A glutamate on one helix of the target, an HPt domain-containing protein from Myxococcia, draws hydrogen bonds from both the backbone and side chains of a designed nanobody's CDR2 loop. All structures and binding outcomes here are computed, and none has been tested by experiment.

Target: MWMNKDEALQERLRVIRKGFFRKLPSRLTRIEDNKNQWLQSQDQEAYAAFYRDIHSLAGSASTFGAEELGMQARELTNMLKTFAQAPLPNETQRQTIDALLANLHQIVEAHVQ

Starting nanobody: QVKLEESGGGSVQTGGSLRLTCAASGRTGGILTMGWFRQAPGKEREFVSGIGLFSGNTGYADSVKGRFTISRDNAKNTVDLQMNSLKPEDTAIYYCAAARNYFRLSPEERYDYWGQGTQVTVSS

A model of the two together, with the target as the first chain:
């Protein structure tokens, strides 16, 4: 017995969605690496990669119905915009970035369970 | 130390409206995000809506989009959830939650502070 086109599409979407969540922990590790490179080396390409990956994560999260993750990622990207052409974040601003990123880790861990 | 207190819960018929308020008191500086979660009997707690306190950006679970609106009053340190077009599926205990910018009190929880919860019941 073979599935109709709608059933096959739904199954394909479930598999893609599951793969998205499974890869989130390693994706967050890369995001952390880009953050560290930006702050350690004042590397604007690392900043751009850090920003783009979080911005992309926010969009992907919304696509797959992870709206809590999406909201937290958008909050982080909105804060990051203030550093696109400005000096590096000060200590308080770095702590805020780290807290928002920690929130993303916690939400991802809840989804991966 | 932050204390969150919810109010505005109650019973309403299908199609009705309720407005929940979460009042934050204590050392509220450093709170980055606040949100509403709900838990129906026999189900896991689920995200309903959240608001970022830096940018004002909001997020909504798909099941409530277009019906619920989250807002913040900075002067009163409150976050409200306006719930319109309520359905029996919205019946749950609603919890307010907040996350800080520095650390968490418990590594097992996603948010540092939680309210006691307020019951919302939507009858047919």
């Amino acid at each position: 017995m073979w599935m109709n086109k709608d059933e096959a599409l739904q199954e394909r979407l479930r598999v893609i969605r599951k793969g998205f969540f499974r890869k989130l922990p390693s994706r967050l590790t890369r995001i952390e690496d880009n953050k560290n490179q930006w702050l350690q080396s004042q590397d604007q390409e690392a900043y751009a990669a850090f920003y783009r990956d979080i911005h992309s994560l926010a969009g992907s999260a919304s696509t797959f119905g992870a709206e809590e993750l999406g909201m937290q990622a958008r909050e982080l990207t909105n804060m990051l915009k203030t550093f696109a052409q400005a000096p590096l974040p000060n200590e308080t601003q770095r702590q805020t970035i780290d807290a928002l990123l920690a929130n993303l880790h916690q939400i991802v861990e809840a989804h991966v369970q | 130390q932050v204390k969150l207190e919810e109010s505005g819960g109650g019973s309403v018929q299908t199609g009705g409206s309720l407005r929940l308020t979460c009042a934050a008191s204590g050392r509220t500086g450093g709170i980055l995000t606040m949100g509403w979660f709900r838990q129906a009997p026999g189900k896991e707690r689920e995200f309903v809506s959240g608001i970022g306190l830096f940018s004002g950006n909001t997020g909504y679970a798909d099941s409530v989009k277009g019906r619920f609106t989250i807002s913040r009053d900075n002067a009163k340190n409150t976050v409200d959830l306006q719930m319109n077009s309520l359905k029996p599926e919205d019946t749950a205990i609603y919890y307010c939650a907040a996350a800080r910018n520095y650390f968490r009190l418990s590594p097992e929880e996603r948010y540092d502070y939680w309210g006691q919860g307020t019951q919302v019941t939507v009858s047919s």

That glutamate is E75. Numbering is sequential along each chain, not by an antibody scheme. Every swap is made in the parent, the best nanobody so far, and carries forward only where stated.

Trial 1. L32 in CDR1 rests against target T96 and L100. Does L32S strengthen the predicted hold on the target?

Prediction: No, binding gets much weaker, and no reliable pose emerges. Serine is probably too small and polar to cover this nonpolar patch.

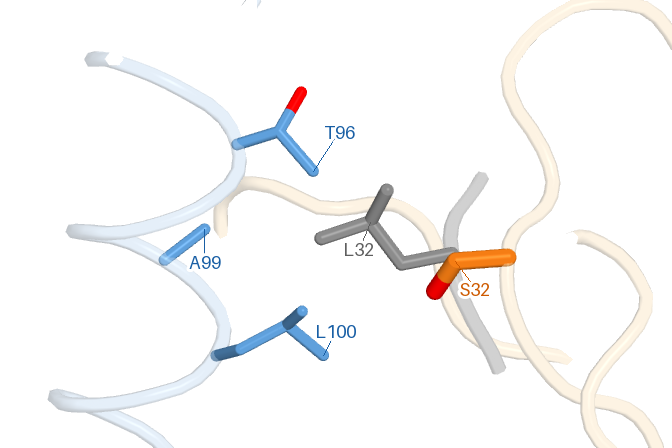
L32S beside target T96, A99 and L100, with the old side chain gray, the new one orange and target residues blue. Each close-up shows one of several predicted models, with close polar atoms joined by dashes; the text follows the consensus of the predictions, so the two can differ.

Trial 2. In CDR3, N101 grazes target Q95, T96 and A99, and E109 grazes Q106. Binder R110 salt-bridges target E68 and lies against Q106 and I107. What do N101R, E109S and R110L do to predicted affinity?

Prediction: They lower it sharply, leaving the pose uncertain. Leucine cannot form the salt bridge, though any of the swaps could contribute.

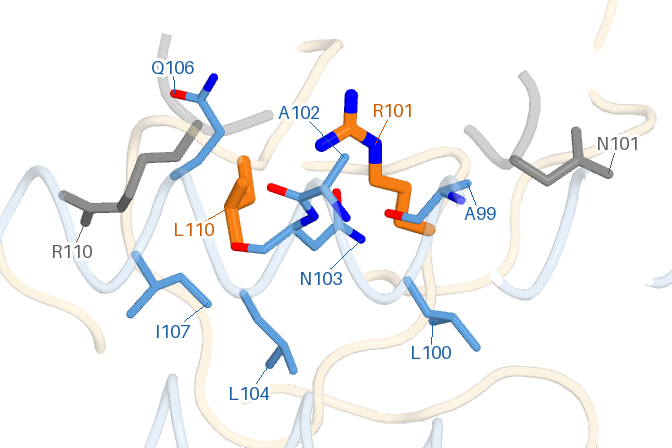
R110L and N101R overlaid on the parent's pose, near target A99, Q106 and I107.

Trial 3. G52 in CDR2 skims target M71 and E75. Binder S55 hydrogen-bonds to target E75 and N78, and CDR3's R104 to target N103. Which is predicted to bind more tightly, the parent or the G52V, S55T, R104I variant?

Prediction: The parent, by far. The variant has no dependable placement. Branched side chains may crowd CDR2, and isoleucine lacks arginine's hydrogen-bonding group.

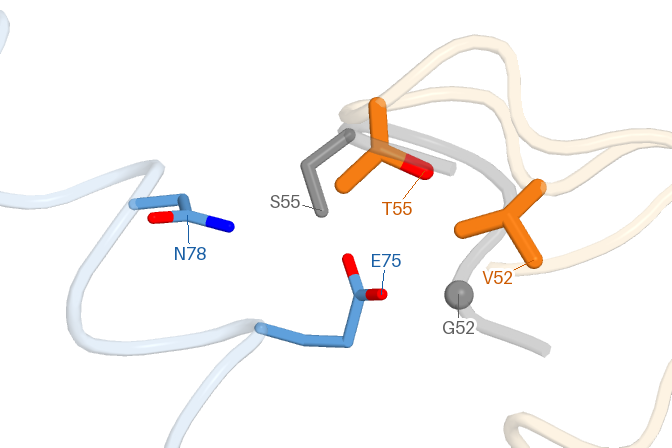
S55T and G52V near target E75 and N78.

Trial 4. Binder R110 pairs with target E68. Does R110K, which keeps the positive charge, strengthen modeled binding?

Prediction: No, it weakens greatly, with no settled pose. Charge alone seems insufficient, so arginine's reach and flat, hydrogen-bonding tip may matter.

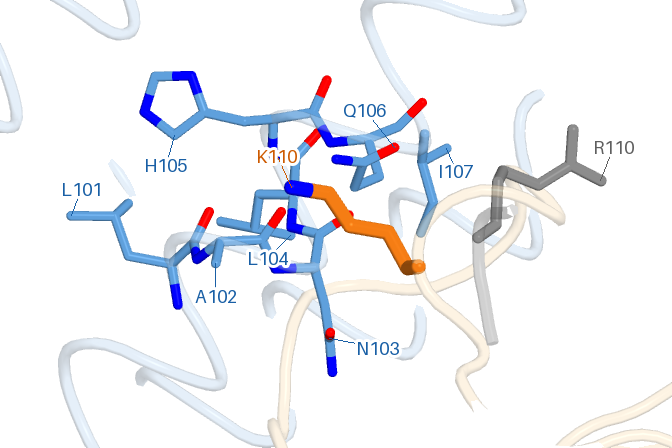
R110K overlaid on the parent's pose, near target N103, Q106 and I107.

Trial 5. G59 in CDR2 brushes target M71 and R74. What does G59F do to predicted affinity?

Prediction: It lowers it steeply, and the model cannot place the binder reliably. There is probably no room for a ring against this helix.

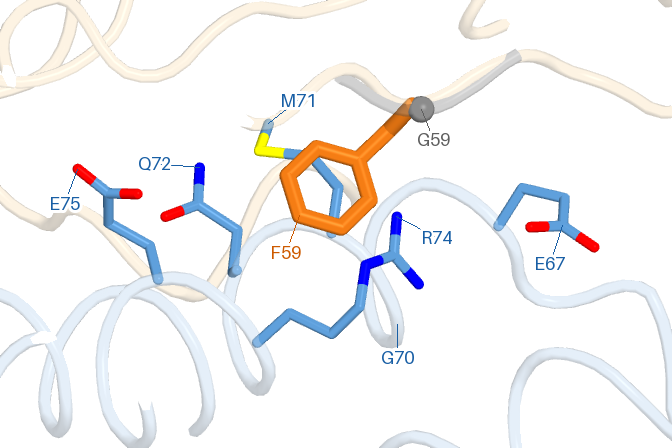
G59F overlaid on the parent's pose, near target E67, M71 and R74.

Trial 6. T33 in CDR1 touches and hydrogen-bonds to target Q72. Which is expected to bind more tightly, T33I or the parent?

Prediction: T33I, by a wide margin, and it becomes the parent. Isoleucine gives up the hydrogen bond but nestles among target M71, Q72, E75 and L100, while binder R110 gains packing against target E68. Filling this partly nonpolar space apparently outweighs the lost bond.

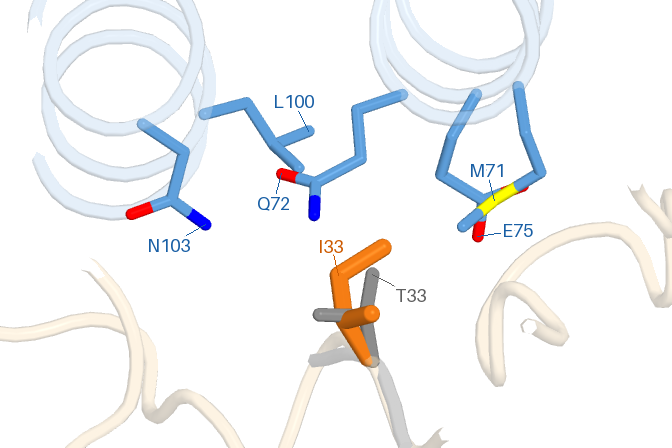
T33I among target M71, Q72, E75 and L100.

Trial 7. Binder L32 covers target T96 and L100. In CDR3, N101 now leans on target T96, and the P107 backbone hydrogen-bonds to target Q106. Do L32S, N101G and P107L strengthen the predicted hold?

Prediction: No, binding gets much weaker. G101 forms a backbone-to-backbone hydrogen bond with target T96, but S32 hardly reaches its patch and L107 finds no lasting partner. L32S is a plausible cause, given its effect alone.

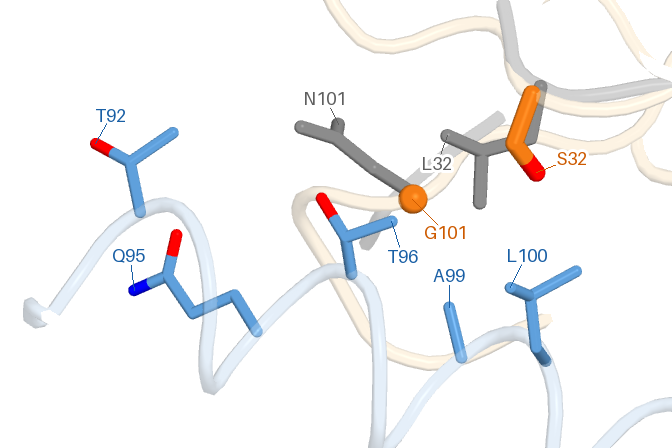
N101G and L32S near target Q95, T96 and L100.

Trial 8. N57 in CDR2 hydrogen-bonds to target R74 and E75, while binder R104 and R110 engage target N103 and E68, respectively. What do N57K, R104S and R110H do to computed affinity?

Prediction: They lower it greatly, and no trustworthy pose remains. Lysine may repel target R74, and the shorter replacements for arginine may not reach their partners.

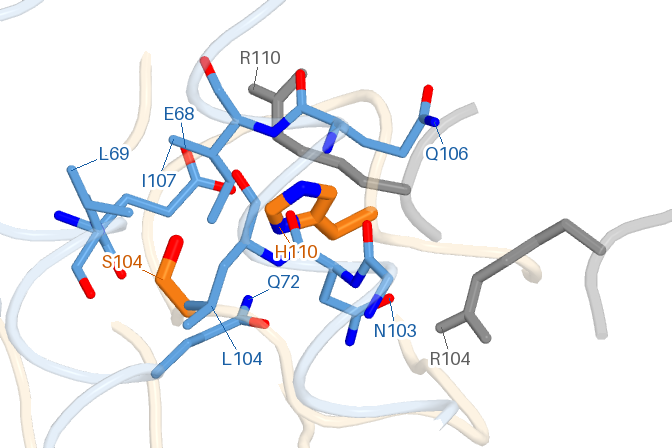
R110H and R104S overlaid on the parent's pose, near target E68, N103 and I107.

Trial 9. Binder S55 hydrogen-bonds to target E75 and N78, E109 skims target Q106, and R110 pairs with target E68. Which is predicted to bind more tightly, the S55Y, E109S, R110L variant or the parent?

Prediction: The parent does. Y55 keeps its backbone bond and lies against target E75, N78 and M79, but loses serine's side-chain bonds as neighboring contacts shift. S109 still only skims the surface, and L110 meets target N103 and I107 without a salt bridge. The new packing probably cannot repay the lost polar contacts.

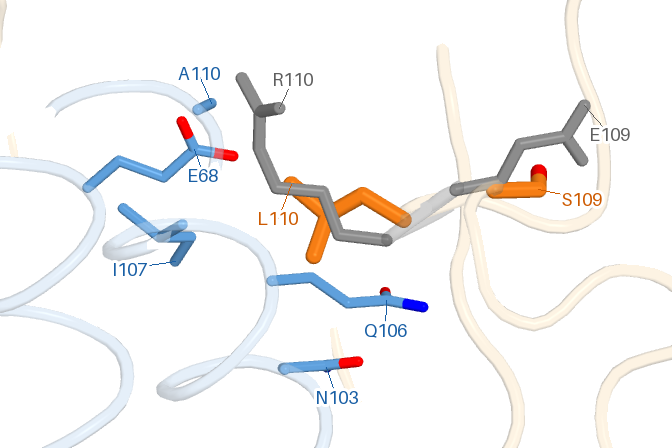
R110L and E109S near target E68, N103, Q106 and I107.

Trial 10. Binder N101 leans on target T96. Does N101G alone strengthen modeled binding?

Prediction: No, it gets far weaker. G101 merely brushes target Q95 and A99. Binder R104 loses its bond to target N103, and binder F54 and R110 lose some packing. Glycine's flexibility may loosen CDR3 in this parent.

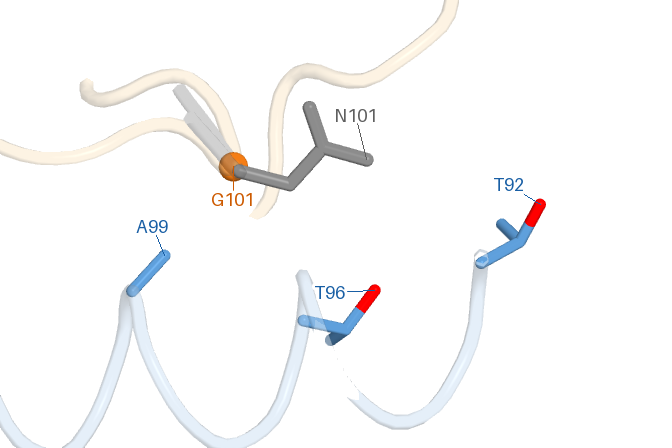
N101G near target T92, T96 and A99.

Trial 11. G29 in CDR1 makes no lasting contact with the target. What does G29A do to predicted affinity?

Prediction: It leaves it about unchanged, and the parent stays. Alanine finds no partner either, which likely explains the indifference.

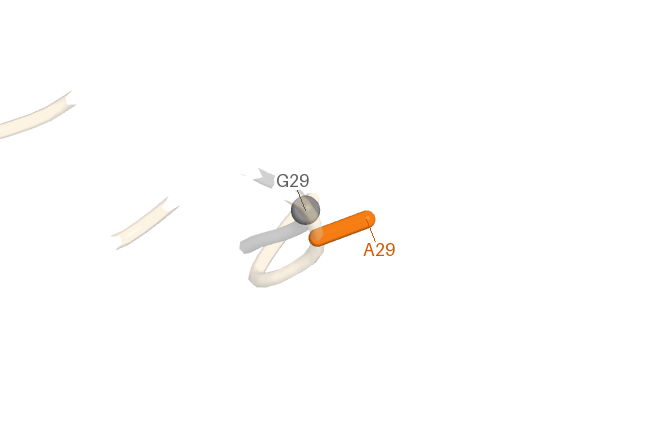
G29A, with no target residue close enough to draw.

Trial 12. Binder G29 lies off the interface, N101 touches target T96, and P107 bonds through its backbone to target Q106. Which is expected to bind more tightly, the parent or the G29A, N101G, P107L variant?

Prediction: The variant, which becomes the parent. A29 still has no partner, G101 bonds backbone-to-backbone with target T96, and L107 covers target A99 and A102. Binder F103 and R110 gain backbone bonds to target Q95 and N103, respectively, and binder R104 settles against target A99. Leucine on these alanines may steady a loop that glycine lets approach closely. Since G29A alone is neutral and N101G alone harmful, cooperation is plausible, but no variant isolates P107L.

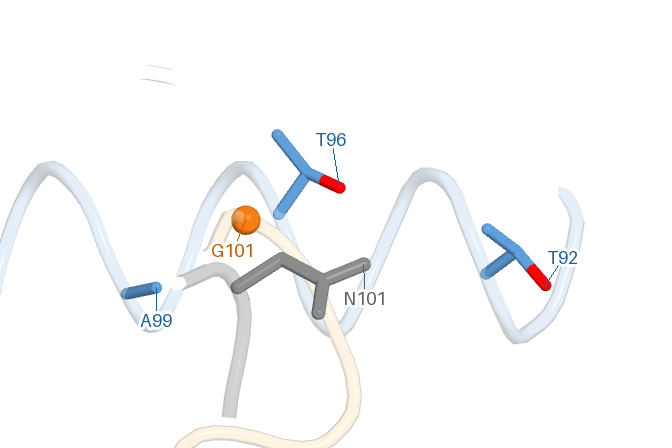
N101G, one of this trial's swaps, near target T92, T96 and A99.

Trial 13. F54 in CDR2 lies against target N78 and M79, its backbone bonded to E75. Binder G101 bonds to target T96, and R110 to target E68 and N103. Do F54Y, G101L and R110I strengthen the predicted hold?

Prediction: No, binding gets much weaker and the pose is unresolved. Isoleucine cannot keep the salt bridge, and leucine may distort the loop. The effect of tyrosine's hydroxyl cannot be separated from theirs.

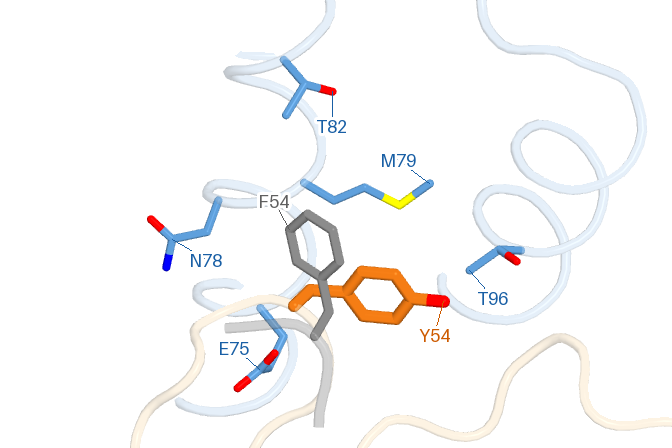
F54Y near target E75, N78 and M79.

Trial 14. Binder G52 skims target M71 and E75, N57 bonds to target R74 and E75, and the F103 backbone bonds to target Q95. What do G52R, N57Y and F103V do to computed affinity?

Prediction: They lower it sharply, with no reliable pose to show why. Extra bulk in CDR2 may disrupt the bonds around target E75.

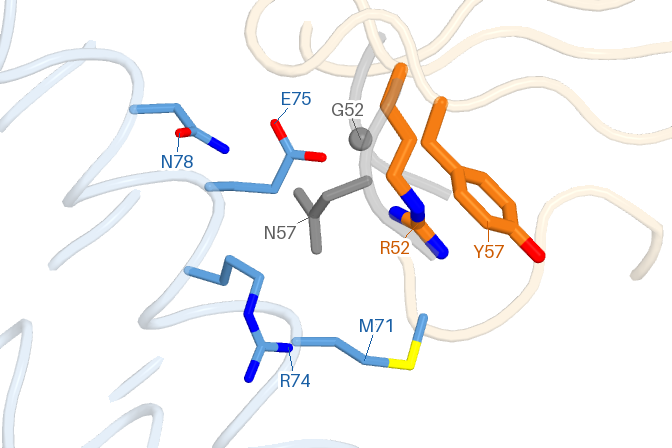
N57Y and G52R near target M71, R74, E75 and N78.

Trial 15. The ring of binder F54 covers target N78 and M79. Which is predicted to bind more tightly, F54L or the parent?

Prediction: The parent does. L54 keeps the backbone bond to target E75 but loses the ring's packing. CDR3 also loses contacts with target T92, Q95 and T96, suggesting that the ring helps seat the binder beyond its own loop.

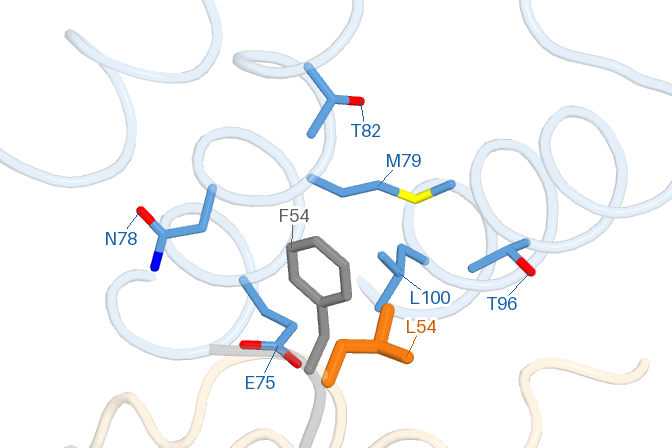
F54L near target E75, N78, M79 and T96.

Trial 16. The backbone of T58 in CDR2 bonds to target R74. In CDR3, the binder's own A99 grazes target N103, and L107 covers target A99 and A102. Do T58F, A99Y and L107H strengthen modeled binding?

Prediction: No, it gets far weaker, without a convincing pose. The large rings may crowd the interface, and polar histidine probably suits the alanine patch poorly.

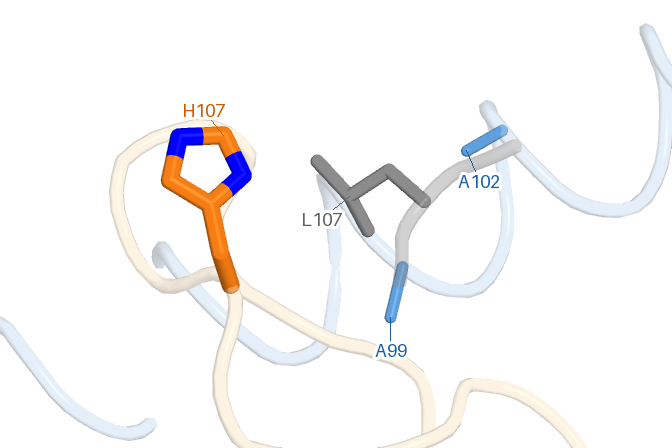
L107H overlaid on the parent's pose, near target A99 and A102.

The best design overall comes from trial 12. It carries G29A, T33I, N101G and P107L, and is predicted to bind far better than the start.

Final nanobody: QVKLEESGGGSVQTGGSLRLTCAASGRTAGILIMGWFRQAPGKEREFVSGIGLFSGNTGYADSVKGRFTISRDNAKNTVDLQMNSLKPEDTAIYYCAAARGYFRLSLEERYDYWGQGTQVTVSS

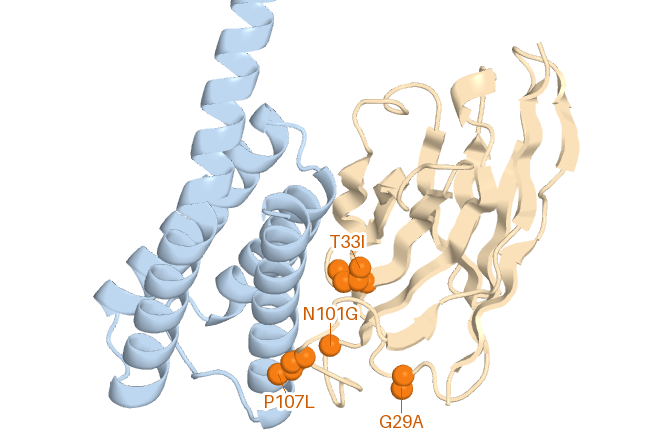
The whole final complex, with the target pale blue, the binder pale orange and side chains that differ from the start as orange spheres.

Against this target, the predictions favor fitted nonpolar side chains around preserved polar anchors. In CDR1, that means leucine at 32 over target T96 and L100, and isoleucine at 33, the clearest single gain, beside target M71 and Q72.

In CDR2, they favor phenylalanine at 54 against target N78 and M79, small polar S55 and N57 around target E75, and glycine at 59 and probably 52. In CDR3, they favor arginine at 110 for target E68, with G101 and L107 together along the target helix running from T96 to A102. Binder F37, F47 and Y111 also meet target E68, and binder K65 pairs with target E67, though no trial varies these.

The predictions argue against serine at binder position 32, bulk where CDR2 lies close to the helix, replacing R110 even with lysine, and introducing G101 on its own.